Scientist: The target is bacterial gluconokinase: MDRDRTEHSPGLPAPAAGLAIVVMGASGSGKSTIAAALAAELGARYLDADDLHTPEAVEQMRRGVPLTDEDRWPWLERIGARVAQETAAGAHLVVACSALRRVYRDRLRSGSGADLRFVLLQVPREVLIERVRGRSGHFMPATLVDSQLATLEPLGADESGFAVDASRREIEVLGRIEQGLGL

The starting minibinder is: MRASRRFIRRFFESQAERRERYRAYGLPFDESPVPLVVKILKRRLSPRDARFLVELAERYGDELAEELRRAL

The two are predicted to dock like this:
Amino acid sequence: MDRDRTEHSPGLPAPAAGLAIVVMGASGSGKSTIAAALAAELGARYLDADDLHTPEAVEQMRRGVPLTDEDRWPWLERIGARVAQETAAGAHLVVACSALRRVYRDRLRSGSGADLRFVLLQVPREVLIERVRGRSGHFMPATLVDSQLATLEPLGADESGFAVDASRREIEVLGRIEQGLGL
Amino acid sequence: MRASRRFIRRFFESQAERRERYRAYGLPFDESPVPLVVKILKRRLSPRDARFLVELAERYGDELAEELRRAL
Repeated sequence: MDRDRTEHSPGLPAPAAGLAIVVMGASGSGKSTIAAALAAELGARYLDADDLHTPEAVEQMRRGVPLTDEDRWPWLERIGARVAQETAAGAHLVVACSALRRVYRDRLRSGSGADLRFVLLQVPREVLIERVRGRSGHFMPATLVDSQLATLEPLGADESGFAVDASRREIEVLGRIEQGLGL
Repeated sequence: MRASRRFIRRFFESQAERRERYRAYGLPFDESPVPLVVKILKRRLSPRDARFLVELAERYGDELAEELRRAL
């Protein structure tokens, strides 16, 4: 018989916190497009996690050098803090973030204190390569796609979220995401 | 479904301000915001909100506004 140390009484109303949805996947999977479109459909705010990289990290990735986990921790903390700020204000938020490893997702969950729901965009390698090659000005070169696929850890059964086939047309992908979210 | 004007403003501004952010870092940044903005917003704009978006883009320069106008 375990004692439940709850100091969170259900009898007091709490301010409604916004929900946060993280659209994740490798570069070229459509994270920015899908997350922005989903945010538009839901009337939610949109955050691209790549905008929170430091200038040093951006330059490193432009040179084709992947970030280490140690490079990523401050970035993940900034994302978590922004999610916490937005959801505490009552905004719903859709975040585009690669979030490739379980430990990165753990940091986002703990750092934000929010009910994060992850949506993994699955795309065949060949489609990812084509999509990344078609983007001009993006700081993630196509040579990093294989590194990202090797890093990707699918969502665990104990993680809140689901995967979708993102090689389909955008409208079909959005519909599948909305269905999985119960919308 | 139409995007709210609040979403249109916030989304466009986040994309348009990337150059300023990277310039503050001392890094080059030459990515146009127009392709993504158009991809997300083109079929979600009323004619009035399309004009609003172009007017908003003019605050970031005539070249950006013209590129956007051509793509919408």

Colleague: All structures and binding outcomes here are computed predictions, with nothing measured in an assay.

Scientist: Suppose someone swaps in L27F. Is that an upgrade?

Colleague: No, a predicted downgrade. The binder's loop residue Leu27 rests against target Pro55 and Val58. Phenylalanine keeps those contacts and also reaches Glu59, so the extra contact doesn't explain the loss. Perhaps the rigid ring fits less well.

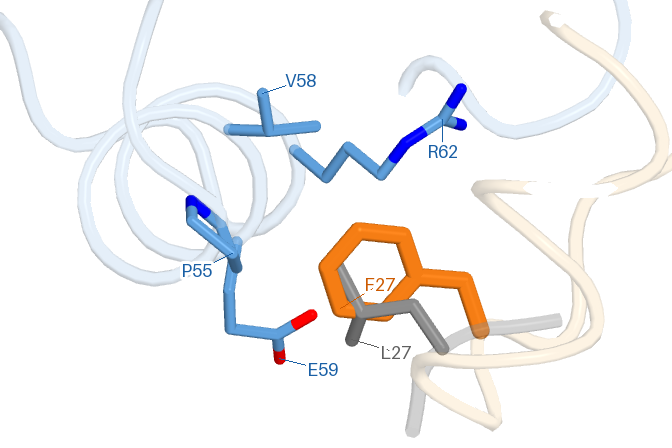
L27F near target Pro55, Val58, Glu59 and Arg62, with the old binder laid onto the new pose, the old side chain gray, the new orange and target residues blue. Only one of the repeated predictions is pictured each time, with dashes for its possible hydrogen bonds; some don't hold up in repeat predictions, and the text doesn't count them.

Scientist: Are R21H and L27I together expected to increase affinity?

Colleague: No, a large decrease is expected. Arg21, in the binder's first helix, lies against target Asp51 and forms a salt bridge with it. Histidine is shorter and mostly neutral, while isoleucine branches closer to the backbone than Leu27. The variant has no reliable placement, and either mutation could be responsible.

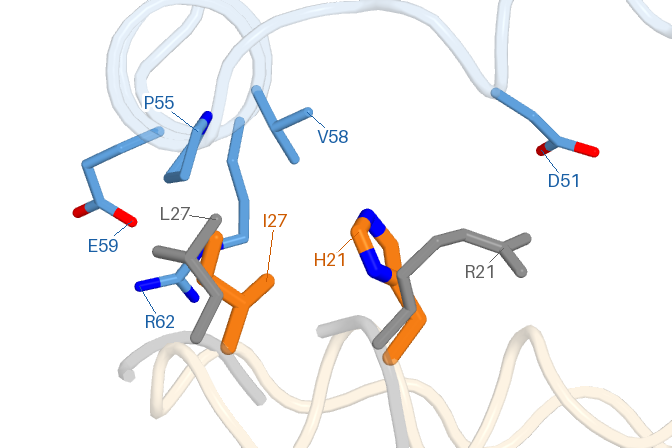
R21H and L27I near target Asp51, Pro55 and Val58.

Scientist: What's the likely effect of R10V?

Colleague: Likely a large loss in binding. The binder's Arg10, in the first helix, lies against target Arg45. Removing a like charge sounds helpful, yet the docking becomes uncertain. The long side chain may provide packing that outweighs the repulsion, and valine also suits helices less well.

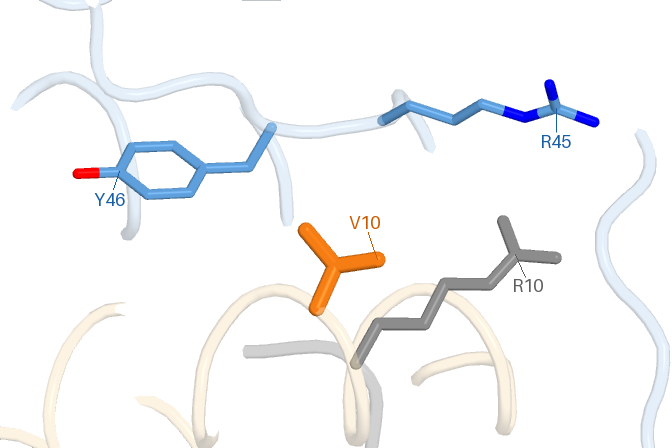
R10V near target Arg45 and Tyr46.

Scientist: Any binding benefit from F11V with Y25V?

Colleague: None, they're a major predicted liability. In the binder's first helix, Phe11 covers target Ala36 and Tyr46, and Tyr25 leans on target Pro55. Valines probably can't fill the space of those rings. No convincing complex emerges, and the two effects can't be separated.

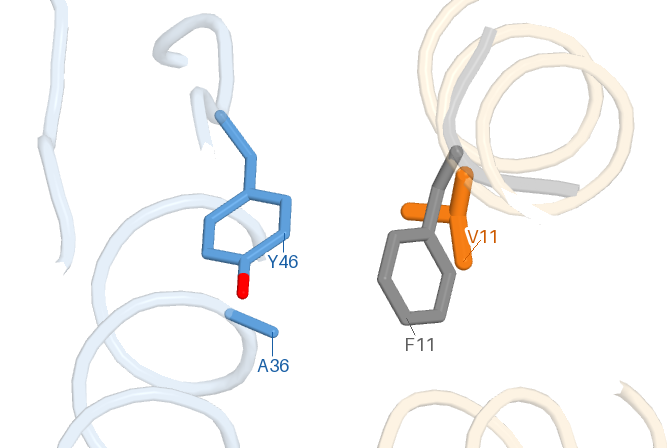
F11V near target Ala36 and Tyr46, with the variant laid onto the earlier design's pose.

Scientist: Would R18E with F29N be an upgrade?

Colleague: No, a steep predicted downgrade, with no dependable binding arrangement. The binder's Arg18, in the first helix, forms salt bridges with target Asp48 and Asp51, which glutamate would be expected to repel. Its loop residue Phe29 has no consistent target contact, but replacing it could also matter by disturbing the fold.

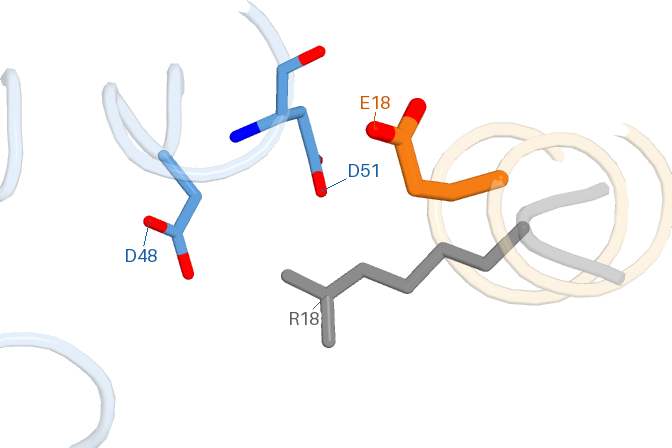
R18E near target Asp48 and Asp51, with the variant laid onto the earlier design's pose.

Scientist: Should we expect higher affinity from R21Q and R44K?

Colleague: No, expect much lower affinity. Glutamine removes the charge that binder Arg21 offers target Asp51. Arg44, in a binder loop, pairs with target Glu41, and lysine keeps the charge but lacks arginine's broad hydrogen-bonding tip. The variant's position is unresolved, so I can't say whether lysine alone is tolerated.

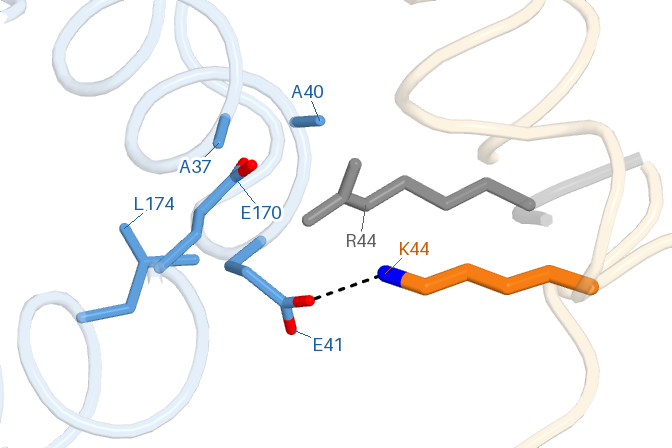
R44K near target Ala40, Glu41 and Glu170.

Scientist: What are R21Y and Y25Q likely to do?

Colleague: Likely weaken binding greatly. Tyrosine can't replace binder Arg21's salt bridge to target Asp51, and glutamine lacks the flat face that binder Tyr25 presents to target Pro55. Either loss might explain why no clear docking is found.

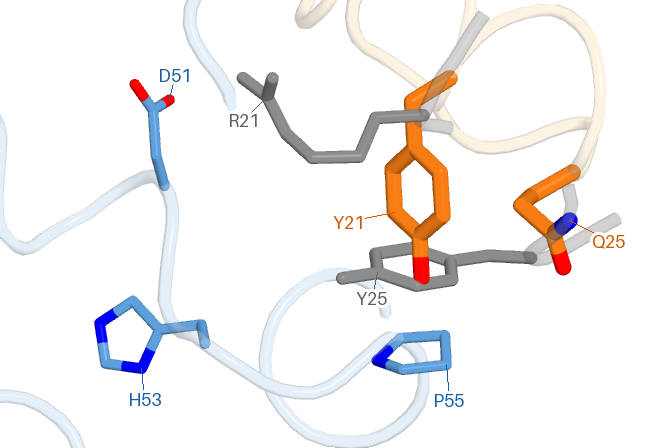
R21Y and Y25Q near target Asp51, His53 and Pro55, with the variant laid onto the earlier design's pose.

Scientist: Does binding benefit from Y25A plus R44Q?

Colleague: No, they're predicted to hurt badly. Alanine strips away the binder ring that meets target Pro55, and glutamine removes the charge facing target Glu41. The variant can't be placed reliably, and the blame could lie with either or both.

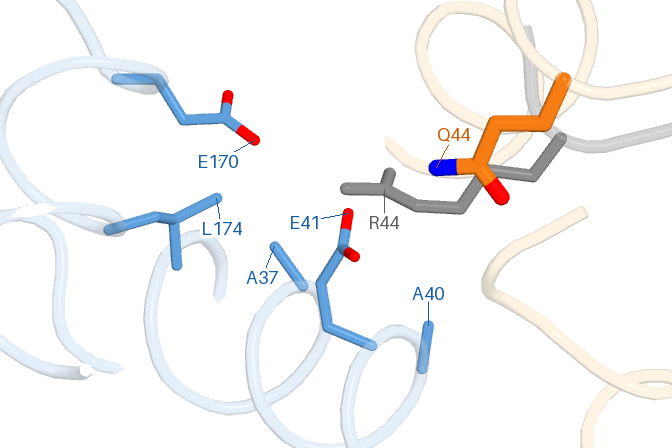
R44Q near target Ala40, Glu41 and Glu170, with the variant laid onto the earlier design's pose.

Scientist: Suppose we swap in F7L. An upgrade?

Colleague: No, a large predicted downgrade. Phe7, early in the binder's first helix, lies over target Ala39 and Ala40. Leucine is hydrophobic too, but the binding mode becomes uncertain. Those small alanines probably offer a shallow surface that a broad ring covers better.

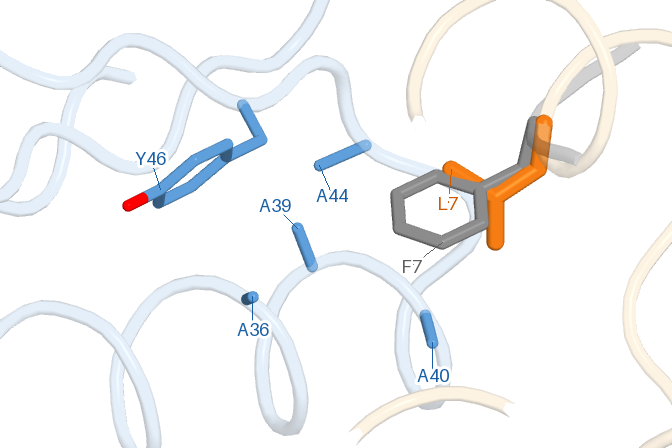
F7L near target Ala39 and Ala40, with the variant laid onto the earlier design's pose.

Scientist: Is R10Q with R43L expected to raise affinity?

Colleague: No, a decrease is expected, though milder than with R10V. Glutamine may preserve some of binder Arg10's packing against target Arg45, but no trustworthy pose supports that idea. The binder's loop residue Arg43 has no stable target contact, and the effect of replacing it is unknown.

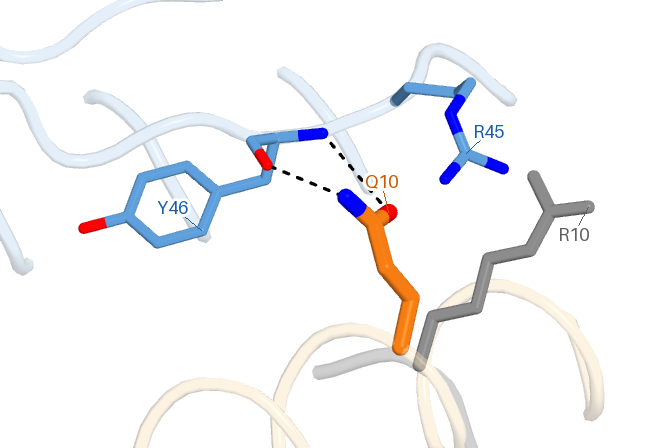
R10Q near target Arg45 and Tyr46.

Scientist: What's the likely effect of F7W?

Colleague: Likely a gain in binding, so this variant becomes the parent. Tryptophan keeps phenylalanine's contacts with target Ala39 and Ala40, extends to Gly43, and hydrogen-bonds to the backbone of Ala44. A wider ring with an NH donor seems to suit this nonpolar patch edged by exposed backbone. Elsewhere, binder Met1 now touches target Glu41, and binder Lys39 gains a salt bridge to target Glu170.

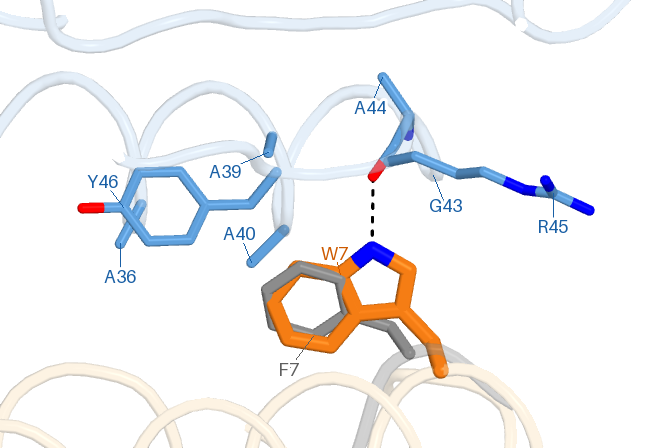
F7W near target Ala39, Ala40, Gly43 and Ala44.

Scientist: Any benefit from W7F with F11Y?

Colleague: None, they're a predicted liability. Returning to phenylalanine gives up the contact with target Gly43 and the hydrogen bond to Ala44, and binder Lys39 loses its bridge to target Glu170. Binder Tyr11 meets target Ala36 and Tyr46 just as Phe11 does. Losing tryptophan plausibly explains the drop, though the added hydroxyl may contribute.

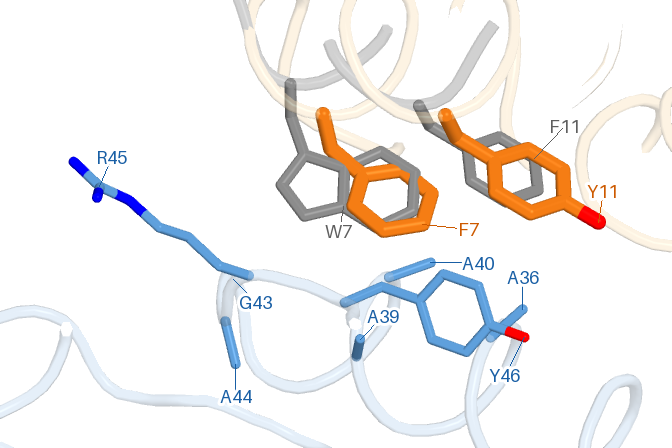
W7F and F11Y near target Ala36, Gly43, Ala44 and Tyr46.

Scientist: Would swapping in Y22R be an upgrade?

Colleague: No, a severe predicted downgrade. In the parent, Tyr22 of the first helix sits against target Val58. A flexible, charged arginine is probably a poor partner for that nonpolar side chain, and the variant finds no well-defined position on the target.

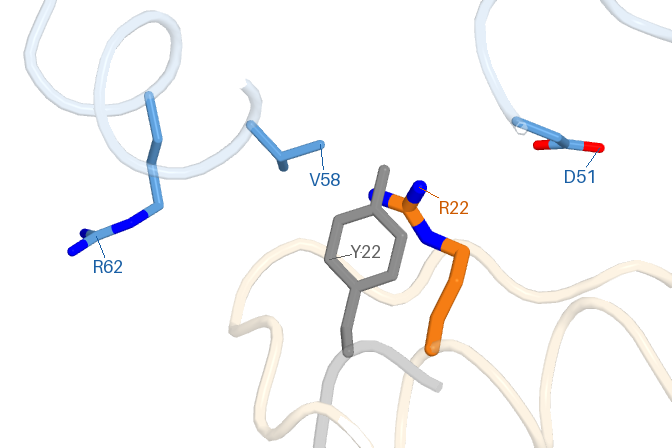
Y22R near target Asp51, Val58 and Arg62.

Scientist: Are M1R and S14Q expected to increase affinity?

Colleague: Yes, an increase is expected, and both carry forward into the new parent. Ser14, in the binder's first helix, makes no lasting target contact, whereas the longer glutamine hydrogen-bonds to the backbone of target Tyr46. At the binder's N-terminus, Arg1 only grazes target Glu41, which Met1 rests against. Gln14 looks the likelier contributor, but neither mutation is tested alone.

Elsewhere, binder Pro28 now meets target Arg62, binder Arg6 comes near the like-charged target Arg45, and binder Arg21 loses its packing on target Asp51 while keeping the salt bridge.

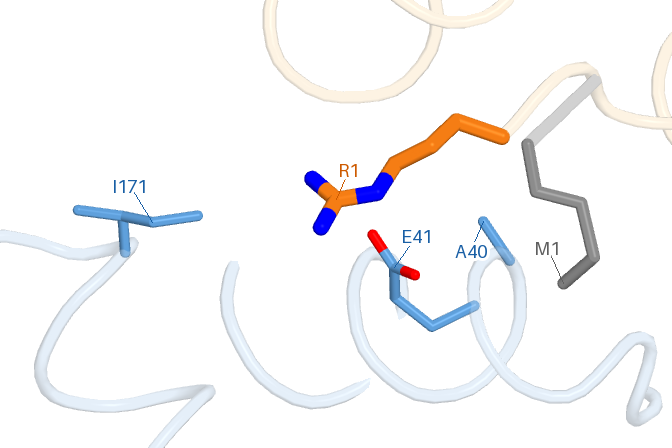
M1R near target Ala40, Glu41 and Ile171.

Scientist: What's the likely result of L36R with R44H?

Colleague: Likely a large loss in binding. Leu36, in the binder's second helix, sits against target Thr33, while arginine there only brushes Ser32 and Thr33. Binder His44 keeps Arg44's contact with target Ala40 but loses both packing and salt bridge with Glu41. Binder Arg43 pairs with Glu41 instead, apparently without making up for the two mutations.

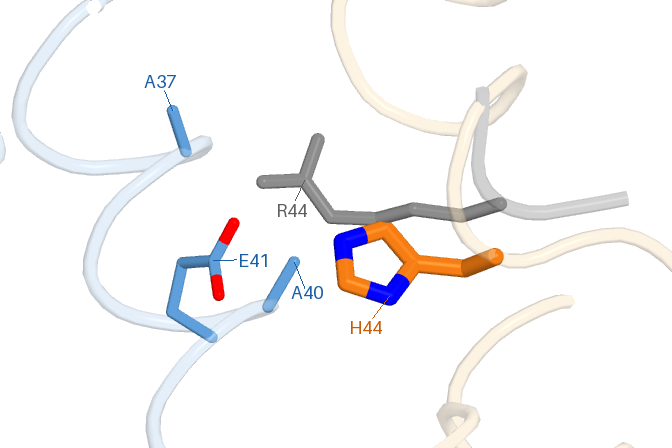
R44H near target Ala37, Ala40 and Glu41.

Scientist: Is there any binding benefit from L36R with I40L?

Colleague: None, they're a serious predicted liability. Ile40, also in the binder's second helix, nestles against target Thr33, Ala36 and Ala37. Leucine changes that shape while Arg36 puts a charge beside it, and no credible docking remains. L36R appears in both of these poorer variants, which makes it a suspect, but it is never isolated.

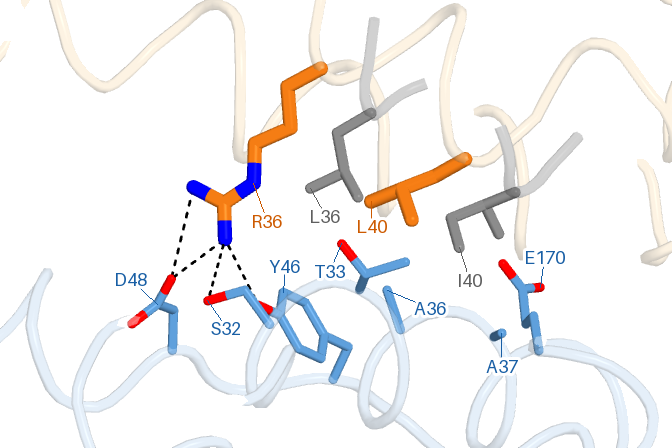
L36R and I40L near target Ser32, Thr33, Ala36 and Ala37.

Scientist: Which design comes out best overall?

Colleague: The one carrying M1R, F7W and S14Q, which has a confidently modelled interface and is predicted to bind far better than the start: RRASRRWIRRFFEQQAERRERYRAYGLPFDESPVPLVVKILKRRLSPRDARFLVELAERYGDELAEELRRAL

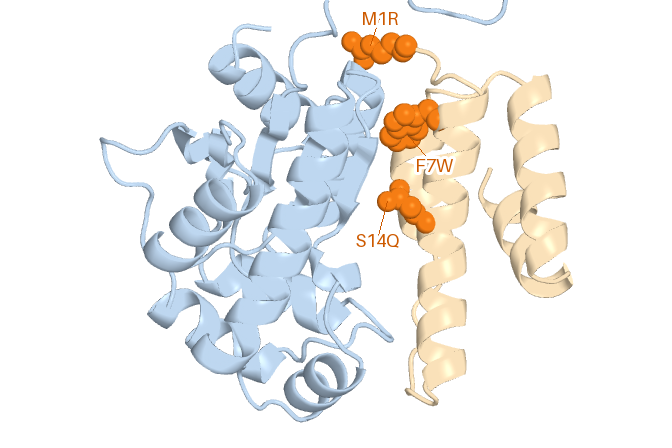
The whole final complex, with the target pale blue, the binder pale orange and side chains that differ from the start as orange spheres.

Scientist: So what does this target want from a binder?

Colleague: The predictions favor nonpolar cover over the target helix running from Thr33 to Ala40, supplied by the binder's Trp7, Phe11, Leu36 and Ile40. Position 7 gives the clearest lesson, with tryptophan ahead of phenylalanine and leucine far behind. Trp7 and Gln14 also hydrogen-bond to the target backbone at Ala44 and Tyr46.

At target Pro55 and Val58, the favored binder residues are Tyr22, Tyr25 and Leu27. The target's acidic groups are met by positive ones: binder Arg18 at Asp48 and Asp51, Arg21 at Asp51, Arg44 at Glu41, and Lys39 at Glu170.

The predictions argue against shrinking the contacting rings, putting charges on the nonpolar contacts, or replacing the salt-bridging arginines, although much of that evidence comes from paired mutations. They also favor keeping binder Leu27 over the bulkier phenylalanine, and keeping binder Arg10 despite its like-charged neighbor on the target.